A binder for this site on a DUF2007 domain-containing protein from Methanomicrobiaceae has to satisfy several kinds of chemistry at once. A target loop presents a greasy leucine, a charged arginine and a glycine-rich stretch that offers mostly backbone. Nearby lie a glutamate, which needs polar partners if it is covered, and a patch of aromatic and aliphatic side chains.

The target sequence: MVIRVHEQKDLIEKVKLVFSNYTDLDIVMGELASLGFLRTGGNPDILALENTELELYIHINIDNNEKILNYEVLTFDDIKKSLE

The starting binder, an antibody Fv: VH: EVKLHQSGAELVNPGASVKISCKAPGYLFKISATEWVKQRPGHGLEWIGEISPFFRTINYNEKFKDKATFTADTSSNTAYMQLSSLTSDDSAVYYCAKHSPVYWGQGTTVTVSS VL: DIELTQSPSSMYASLGERVTITCKASQDIRHNVNWFQQKPGKSPKTLIYHSNVLFDGVPSRFSGSGSGQDYSLIISSLEFEDMGIYYCLQDRSLPYTFGGGTKLELK

Folding the sequences together gives this model.
């Protein structure tokens, strides 16, 4: 429990660094893939990724030119509450 | 380990319909898309489409838009694909998968009698 | 639709050999390629996602490389259990499309 909570927090910080260090969507997607994030489907304006082991979810909003507009990191608990 | 369970094999008459299920219990898979894939000898693997209950989106491969219909029951973590107006060309193994597709079900064999 | 061309369509290799299977896309897919292994009568098994990220539980002898339109799956030292058919899939653009497959047989 405690070790996994610290691993989750560490992964959130790594995700923030990826978006802080890179603006190119393809580079960002490669960095997130290396952190264990898998695409969960998507639409033209929103990309979604999931790290099942550490129970994290990422939304990436993009424009028509695949420019990153913003992102959000959510826990599975955050998602569970929003789906109730 | 993620396990997707598909419904059993189907032997059906031409012109009938079948509905294949894909269950992924115990996970938040309702936020991920369920992908559907067709496999027949000589035609390789073909992506049929996907359903994402969270985003409320369904994307069909144009080749299958008049053949396949996707639904999902989020309370049971089960996705469904219905195939209509069956012909011998529809005889295949059908897979469900999650994440573009990365986690695969065991496959469902559909045989349309001649 | 993005067409994927796998090469070779089939091959024989000896235990311990380095095997390279290629997947060429009809347009730039920017690392959006996955690799699968399928054994007779079984469902596909994911090996690599996002061109070069090893899927959990897959032996480290498997690796992926490439960029743009040209991608490869590499088995550094072939083992008996690596027999089967290998497929690439692009997930850059809808509809997602598969390569035609590469049958790998041991000598």
């Amino acid at each position: 429990m405690v070790i996994r909570v610290h691993e989750q927090k560490d992964l959130i910080e790594k995700v923030k660094l990826v978006f802080s260090n890179y603006t190119d969507l393809d580079i960002v997607m490669g960095e997130l893939a290396s952190l264990g994030f898998l695409r969960t489907g998507g639409n033209p304006d929103i990309l979604a990724l999931e790290n099942t082991e550490l129970e994290l979810y990422i939304h990436i909003n993009i424009d028509n030119n695949e420019k990153i507009l913003n992102y959000e990191v959510l826990t599975f608990d955050d998602i569970k509450k929003s789906l109730e | 380990e993620v396990k997707l369970h598909q419904s059993g094999a189907e032997l059906v008459n031409p012109g009938a319909s079948v509905k294949i299920s894909c269950k992924a219990p115990g996970y938040l898979f309702k936020i991920s898309a369920t992908e559907w894939v067709k496999q027949r000898p000589g035609h390789g693997l073909e992506w049929i489409g996907e359903i994402s209950p969270f985003f409320r989106t369904i994307n069909y491969n144009e080749k299958f838009k008049d053949k396949a219909t996707f639904t999902a029951d989020t309370s049971s973590n089960t996705a469904y694909m219905q195939l209509s107006s069956l012909t011998s060309d529809d005889s295949a193994v059908y897979y469900c998968a999650k994440h573009s597709p990365v986690y695969w079900g065991q496959g469902t064999t559909v045989t349309v009698s001649s | 639709d993005i067409e994927l061309t796998q090469s070779p369509s089939s091959m024989y290799a000896s235990l311990g050999e380095r095997v390279t299977i290629t997947c060429k896309a009809s347009q730039d897919i920017r690392h959006n390629v996955n690799w699968f292994q399928q054994k007779p009568g079984k469902s596909p098994k994911t090996l690599i996602y996002h061109s070069n990220v090893l899927f959990d539980g897959v032996p480290s002898r498997f690796s992926g490389s490439g960029s743009g339109q040209d991608y490869s799956l590499i088995i550094s030292s072939l083992e008996f259990e690596d027999m089967g058919i290998y497929y690439c899939l692009q997930d850059r653009s809808l509809p997602y499309t598969f390569g035609g497959g590469t049958k790998l047989e041991l000598k």

Residues are numbered sequentially along each chain, not by an antibody scheme. All structures and outcomes here are computed rather than measured, so real binding may differ.

At the start, heavy-chain His99, Val102 and Tyr103 gather with light-chain Tyr49 around target Leu38. Heavy-chain Ala33 makes a backbone hydrogen bond with target Thr40, while heavy-chain Leu28, Ile31 and Phe54 cover the patch formed by target Tyr57, Phe76, Ile79 and Leu83. Each design is built on the running best and compared with it.

## Design 1: heavy-chain 99 and light-chain 33

With heavy-chain His99Asn/light-chain Val33Leu, the modelled interface improves greatly. In CDR-H3, His99 rests against target Leu38 and Glu50. Asn99 keeps the Leu38 contact and hydrogen bonds to both Glu50 and the backbone of target Arg39, a role that suits a compact amide. Heavy-chain Ser52 and Asn59 also pick up target Gly42.

Light-chain residue 33 makes no lasting contact in either form, so Asn99 is the likelier cause, though neither swap is tested alone. Both enter the running best.

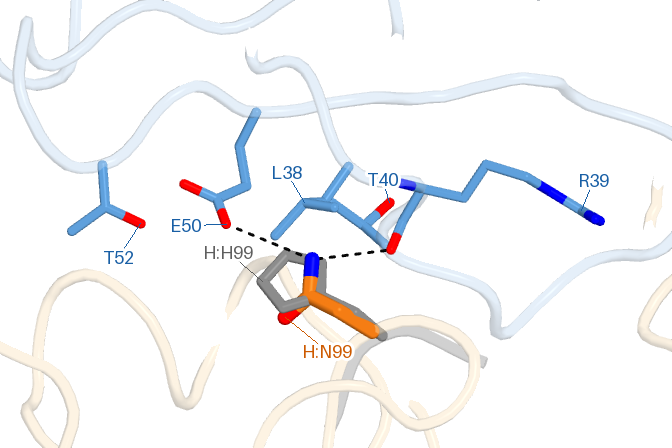
Heavy-chain His99Asn beside target Leu38, Arg39 and Glu50, with the old side chain in gray, the new one in orange and target residues in blue. Here and below, any dashes link polar atoms that lie close in one sampled model; the discussion ignores those that don't recur across predictions.

## Design 2: heavy-chain 28

Heavy-chain Leu28Tyr leaves the modelled interface about the same. In the running best, this CDR-H1 leucine lies against target Glu50, and tyrosine adds a hydrogen bond to it. However, heavy-chain contacts with target Thr52 and Gly42 disappear, perhaps cancelling the gain. Leu28 stays.

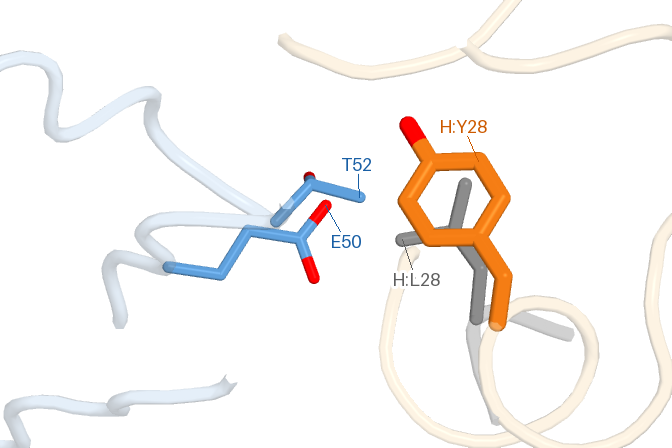
Heavy-chain Leu28Tyr with target Glu50 and Thr52.

## Design 3: heavy-chain 54 and 100

After heavy-chain Phe54Tyr/Ser100Thr, the modelled interface is essentially unchanged. Phe54 in CDR-H2 touches target Leu83, while tyrosine also reaches Ile79 and hydrogen bonds to His59 of the target. Thr100 settles against target Arg39, which serine only grazes. These added contacts bring no evident benefit, and neither swap is kept.

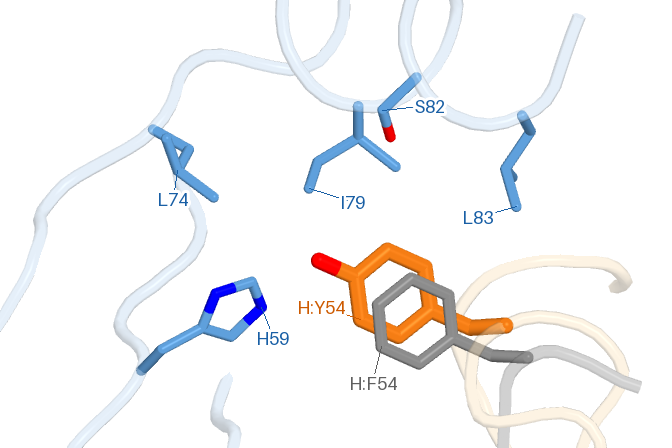
Heavy-chain Phe54Tyr near target His59, Ile79 and Leu83.

## Design 4: light-chain 96

Light-chain Tyr96Trp makes the modelled interface deteriorate sharply. The CDR-L3 tyrosine just brushes target Arg39, whereas tryptophan lies against target Gly42. Heavy-chain Ser52 and Phe55 lose their contacts with that same glycine, suggesting that the larger ring disturbs how the target loop sits against the heavy chain. Tyr96 remains.

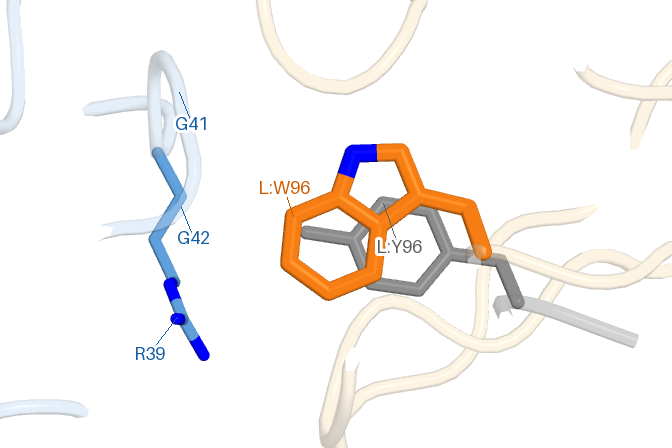
Light-chain Tyr96Trp with target Arg39, Gly41 and Gly42.

## Design 5: heavy-chain 54 and 99

The swaps are heavy-chain Phe54Gln/Asn99Gln, and the modelled interface deteriorates. Gln54 still touches target Leu83 and adds hydrogen bonds to target Tyr57 and His59. Gln99 retains target Leu38 and Glu50 but loses Arg39, including the backbone hydrogen bond. Glutamine may be one carbon too long for position 99, although the paired swap leaves the cause open. Both are dropped.

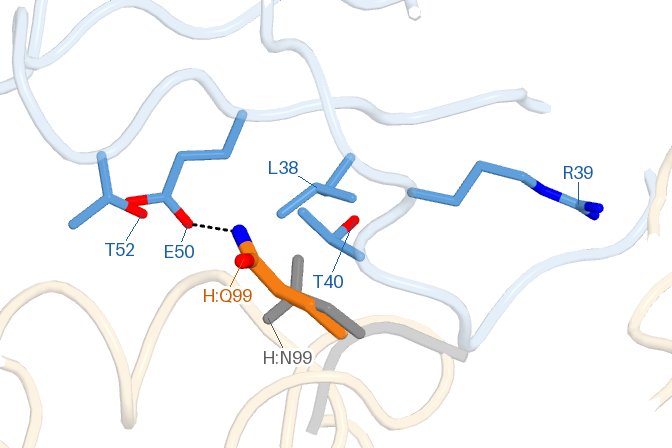
Heavy-chain Asn99Gln among target Leu38, Arg39 and Glu50.

## Design 6: heavy-chain 102

With heavy-chain Val102Leu, the modelled interface deteriorates severely. Either side chain touches target Leu38, yet heavy-chain Asn99 no longer rests on target Arg39, and heavy-chain Leu28 leaves target Glu50. Leucine is longer and branches farther from the backbone, so the position probably needs valine's shape as well as its hydrophobicity. Val102 is retained.

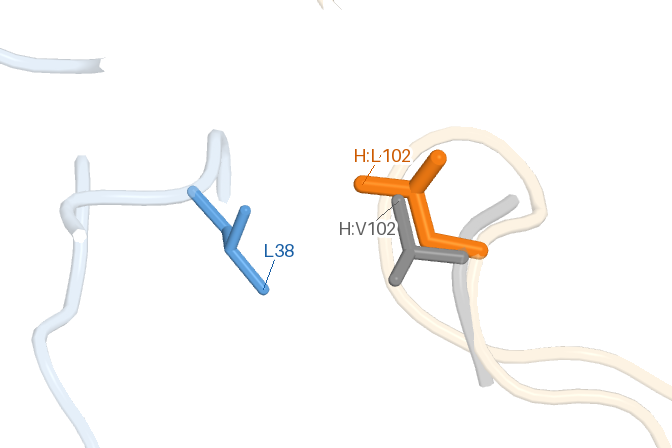
Heavy-chain Val102Leu next to target Leu38.

## Design 7: heavy-chain 103

Heavy-chain Tyr103Pro causes the modelled interface to deteriorate greatly. Tyrosine lies against target Leu38, while proline has no persistent target contact. Proline also restricts the backbone and removes its amide hydrogen, so the loss may reflect both the missing aromatic ring and an altered CDR-H3. The running best keeps Tyr103.

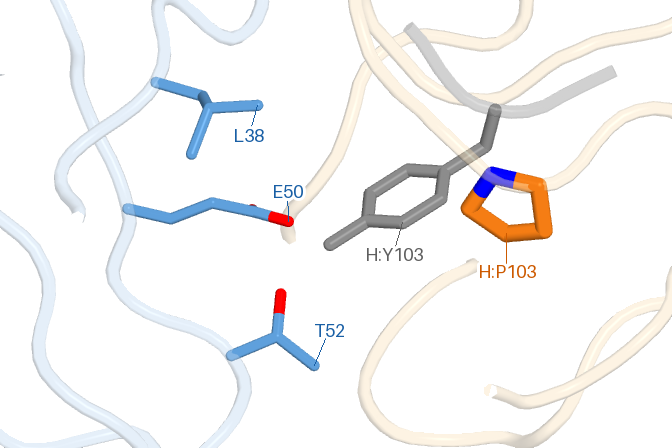
Heavy-chain Tyr103Pro with target Leu38, Glu50 and Thr52.

## Design 8: heavy-chain 55 and 102

Under heavy-chain Phe55Tyr/Val102Gly, the modelled interface deteriorates steeply. Phe55 covers target Gly42, Asn43 and Ile46. Tyrosine keeps only Asn43 of these, reaching instead to target Ala48 and hydrogen bonding to target His59. Glycine at 102 gives up target Leu38 altogether. A gap beside that leucine is a plausible cause, but this design cannot separate the swaps. Neither goes forward.

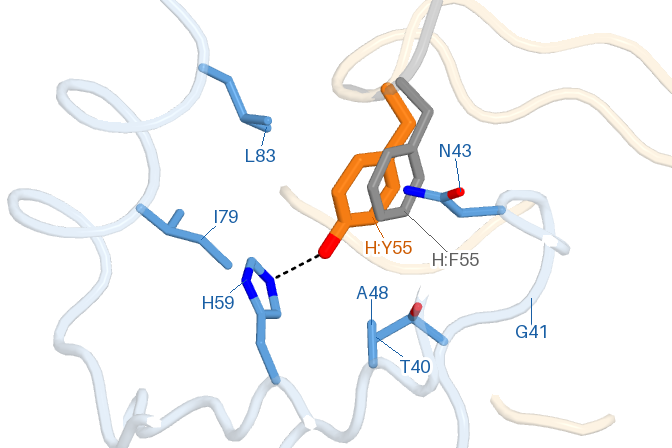
Heavy-chain Phe55Tyr near target Asn43, Ala48 and His59, with the old binder superimposed on the new pose.

## Design 9: heavy-chain 54 and light-chain 49

Heavy-chain Phe54Met/light-chain Tyr49His makes little difference to the modelled interface. Methionine touches target Tyr57 in place of Leu83. In the light-chain framework, histidine preserves tyrosine's contacts with target Ala33 and Leu38 but lacks its hydrogen bond to the Ala33 backbone. Light-chain Phe55 now meets Leu38, which may compensate. The running best stands.

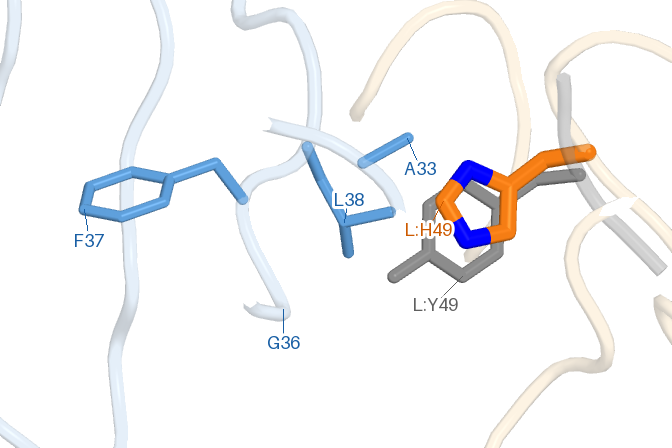
Light-chain Tyr49His alongside target Ala33, Phe37 and Leu38.

## Design 10: light-chain 91

The swap is light-chain Asp91Gly, and the modelled interface improves. This CDR-L3 aspartate holds target Arg39 through a salt bridge and a hydrogen bond from its own backbone. Glycine keeps only the backbone bond, and heavy-chain Ser100 gains a hydrogen bond to Arg39.

Salt bridges do not always repay the cost of stripping water from charged groups, and removing this side chain may also give the arginine room to settle. Gly91 joins the running best.

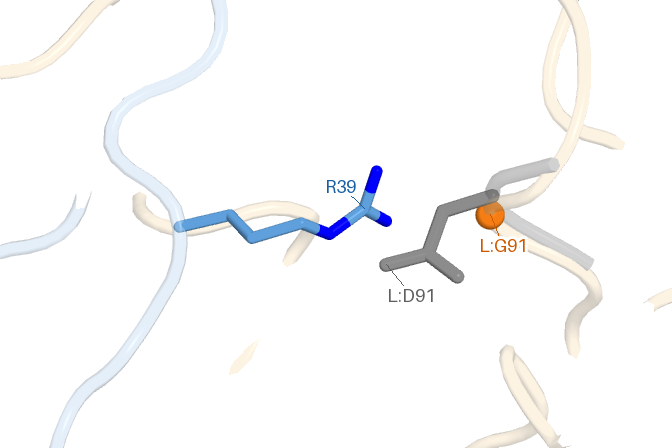
Light-chain Asp91Gly beside target Arg39.

## Design 11: heavy-chain 28 and 99

With heavy-chain Leu28Ala/Asn99Asp, the modelled interface holds roughly steady. Leu28 now only skims target Glu50 and Thr52, so alanine has little to lose. Asp99 keeps target Leu38 but forfeits the hydrogen bonds to target Arg39 and Glu50, and brings a negative charge close to the latter.

The contacts do not readily explain this tolerance, though new heavy-chain contacts with target Ala48, His59 and Leu83 may help. Neither swap is adopted.

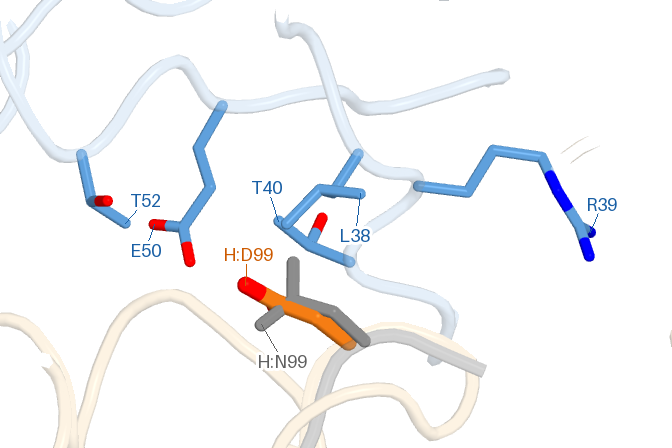
Heavy-chain Asn99Asp among target Leu38, Arg39 and Glu50.

## Design 12: heavy-chain 32 and 102

Following heavy-chain Ser32Asp/Val102Tyr, the modelled interface deteriorates greatly. Asp32 touches target Thr40 as serine does, but puts a like charge near target Glu50. Tyr102 still meets target Leu38, with far more bulk than valine. Repulsion, crowding or both could be responsible, and crowding would agree with the leucine result at 102. Both swaps are discarded.

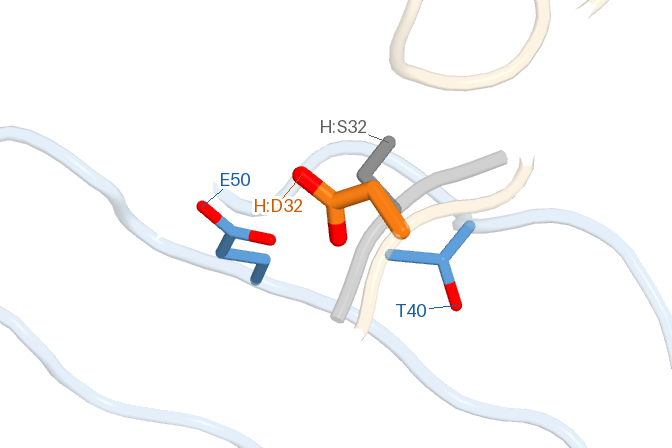
Heavy-chain Ser32Asp with target Thr40 and Glu50.

## Design 13: heavy-chain 54 and 55

Heavy-chain Phe54His/Phe55Tyr leaves the modelled interface much as it is. Residue 54 shifts from target Tyr57, its partner in the running best, to Leu83. Tyr55 keeps target Gly42 and Asn43 but loses Ile46. Tolerance of Tyr55 here points toward Val102Gly as the trouble in design 8, although the backgrounds differ. Both phenylalanines stay.

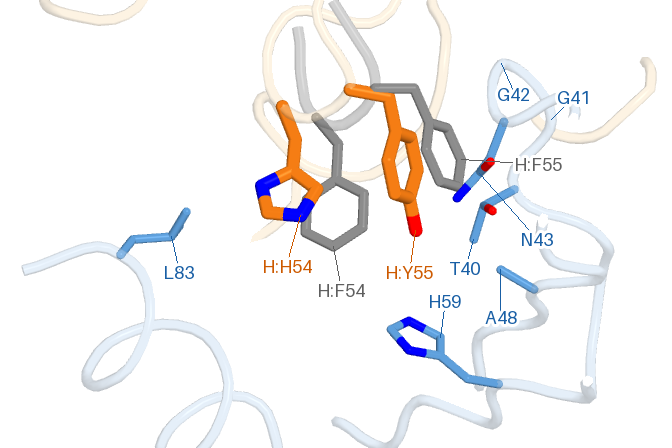
Heavy-chain Phe54His/Phe55Tyr near target Gly42, Asn43, His59 and Leu83.

## Design 14: heavy-chain 103

With heavy-chain Tyr103Gln, the modelled interface deteriorates sharply. Tyrosine rests on target Leu38, whereas glutamine makes only glancing contact with it and with target Glu50. Because glutamine lacks proline's backbone restriction, the two results together suggest that the aromatic ring itself matters. Tyr103 is kept.

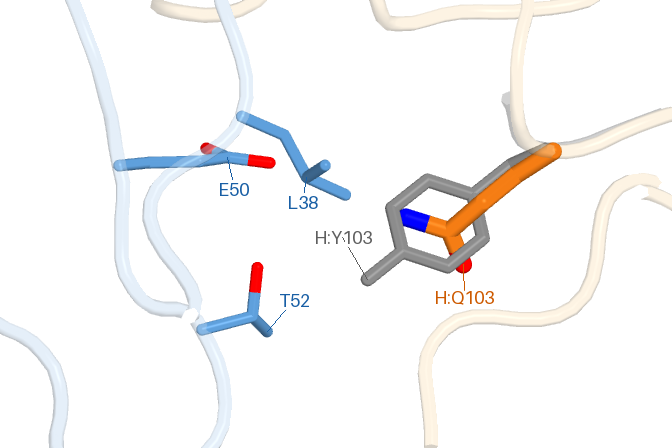
Heavy-chain Tyr103Gln beside target Leu38, Glu50 and Thr52.

## Design 15: heavy-chain 100

Heavy-chain Ser100Val produces no clear change in the modelled interface. Serine's hydrogen bond to target Arg39 gives way to packing by valine, and light-chain Asn32 forms a hydrogen bond to the arginine instead. Arginine has a hydrocarbon stem as well as a polar tip, which may make this an even trade. The swap is not taken up here.

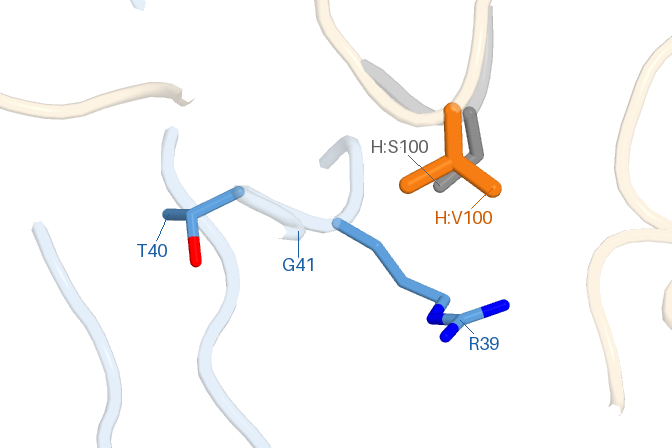
Heavy-chain Ser100Val with target Arg39, Thr40 and Gly41.

## Design 16: heavy-chain 30 and 100

After heavy-chain Lys30Leu/Ser100Val, the modelled interface improves. Lys30 in CDR-H1 has no stable partner on the target, while leucine meets target Leu83 in the hydrophobic patch. Val100 again trades a hydrogen bond to target Arg39 for packing. Heavy-chain Tyr27 also gains hydrogen bonds to target Glu50 and the backbone of target Leu56.

Since Ser100Val alone changes little, Lys30Leu appears to make the difference, by itself or in concert with Val100. Both are carried forward.

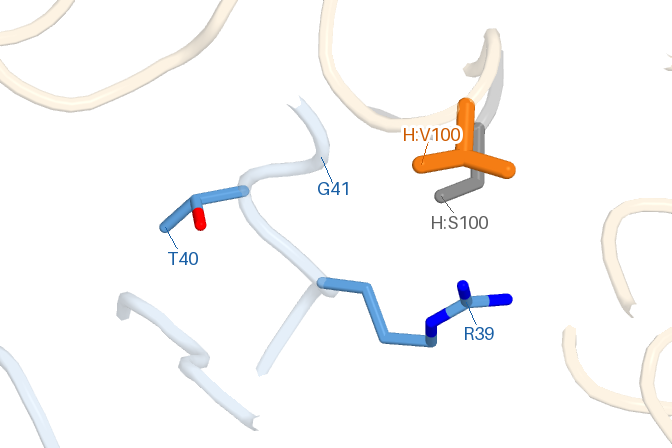
Heavy-chain Ser100Val next to target Arg39, Thr40 and Gly41.

## The resulting binder and its site

Design 16 is the overall best, and its modelled interface improves greatly on the start. It carries heavy-chain Lys30Leu/His99Asn/Ser100Val and light-chain Val33Leu/Asp91Gly.

Its sequence: VH: EVKLHQSGAELVNPGASVKISCKAPGYLFLISATEWVKQRPGHGLEWIGEISPFFRTINYNEKFKDKATFTADTSSNTAYMQLSSLTSDDSAVYYCAKNVPVYWGQGTTVTVSS VL: DIELTQSPSSMYASLGERVTITCKASQDIRHNLNWFQQKPGKSPKTLIYHSNVLFDGVPSRFSGSGSGQDYSLIISSLEFEDMGIYYCLQGRSLPYTFGGGTKLELK

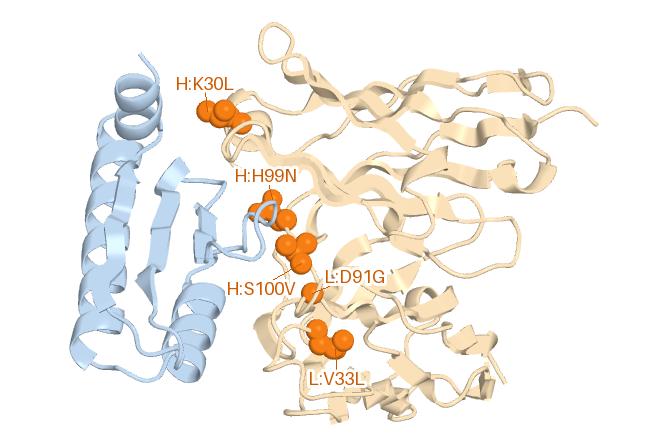
The whole final complex, with the target in pale blue, the binder in pale orange and side chains that differ from the start as orange spheres.

Above all, the predictions favor a close fit around target Leu38, with a compact valine at heavy-chain 102 and an aromatic tyrosine at 103. In every design that alters either, the modelled interface deteriorates greatly. At heavy-chain 99 they favor a short polar side chain: asparagine links target Glu50 to the Arg39 backbone, although aspartate is tolerated in one pairing.

Around target Arg39, the predictions prefer glycine at light-chain 91 to a salt-bridging aspartate, while heavy-chain 100 accepts serine, threonine or valine. On the hydrophobic patch they favor leucine at heavy-chain 30, tested only alongside Val100. Heavy-chain 28, 54 and 55 seem more permissive, and added hydrogen bonds there bring no predicted gain.

The changes to avoid are resizing heavy-chain 102, removing the aromatic ring at 103, and enlarging light-chain 96 to tryptophan beside target Gly42. Glutamine at heavy-chain 99 and aspartate at heavy-chain 32 also look unfavorable, with less certainty because each appears only alongside another swap.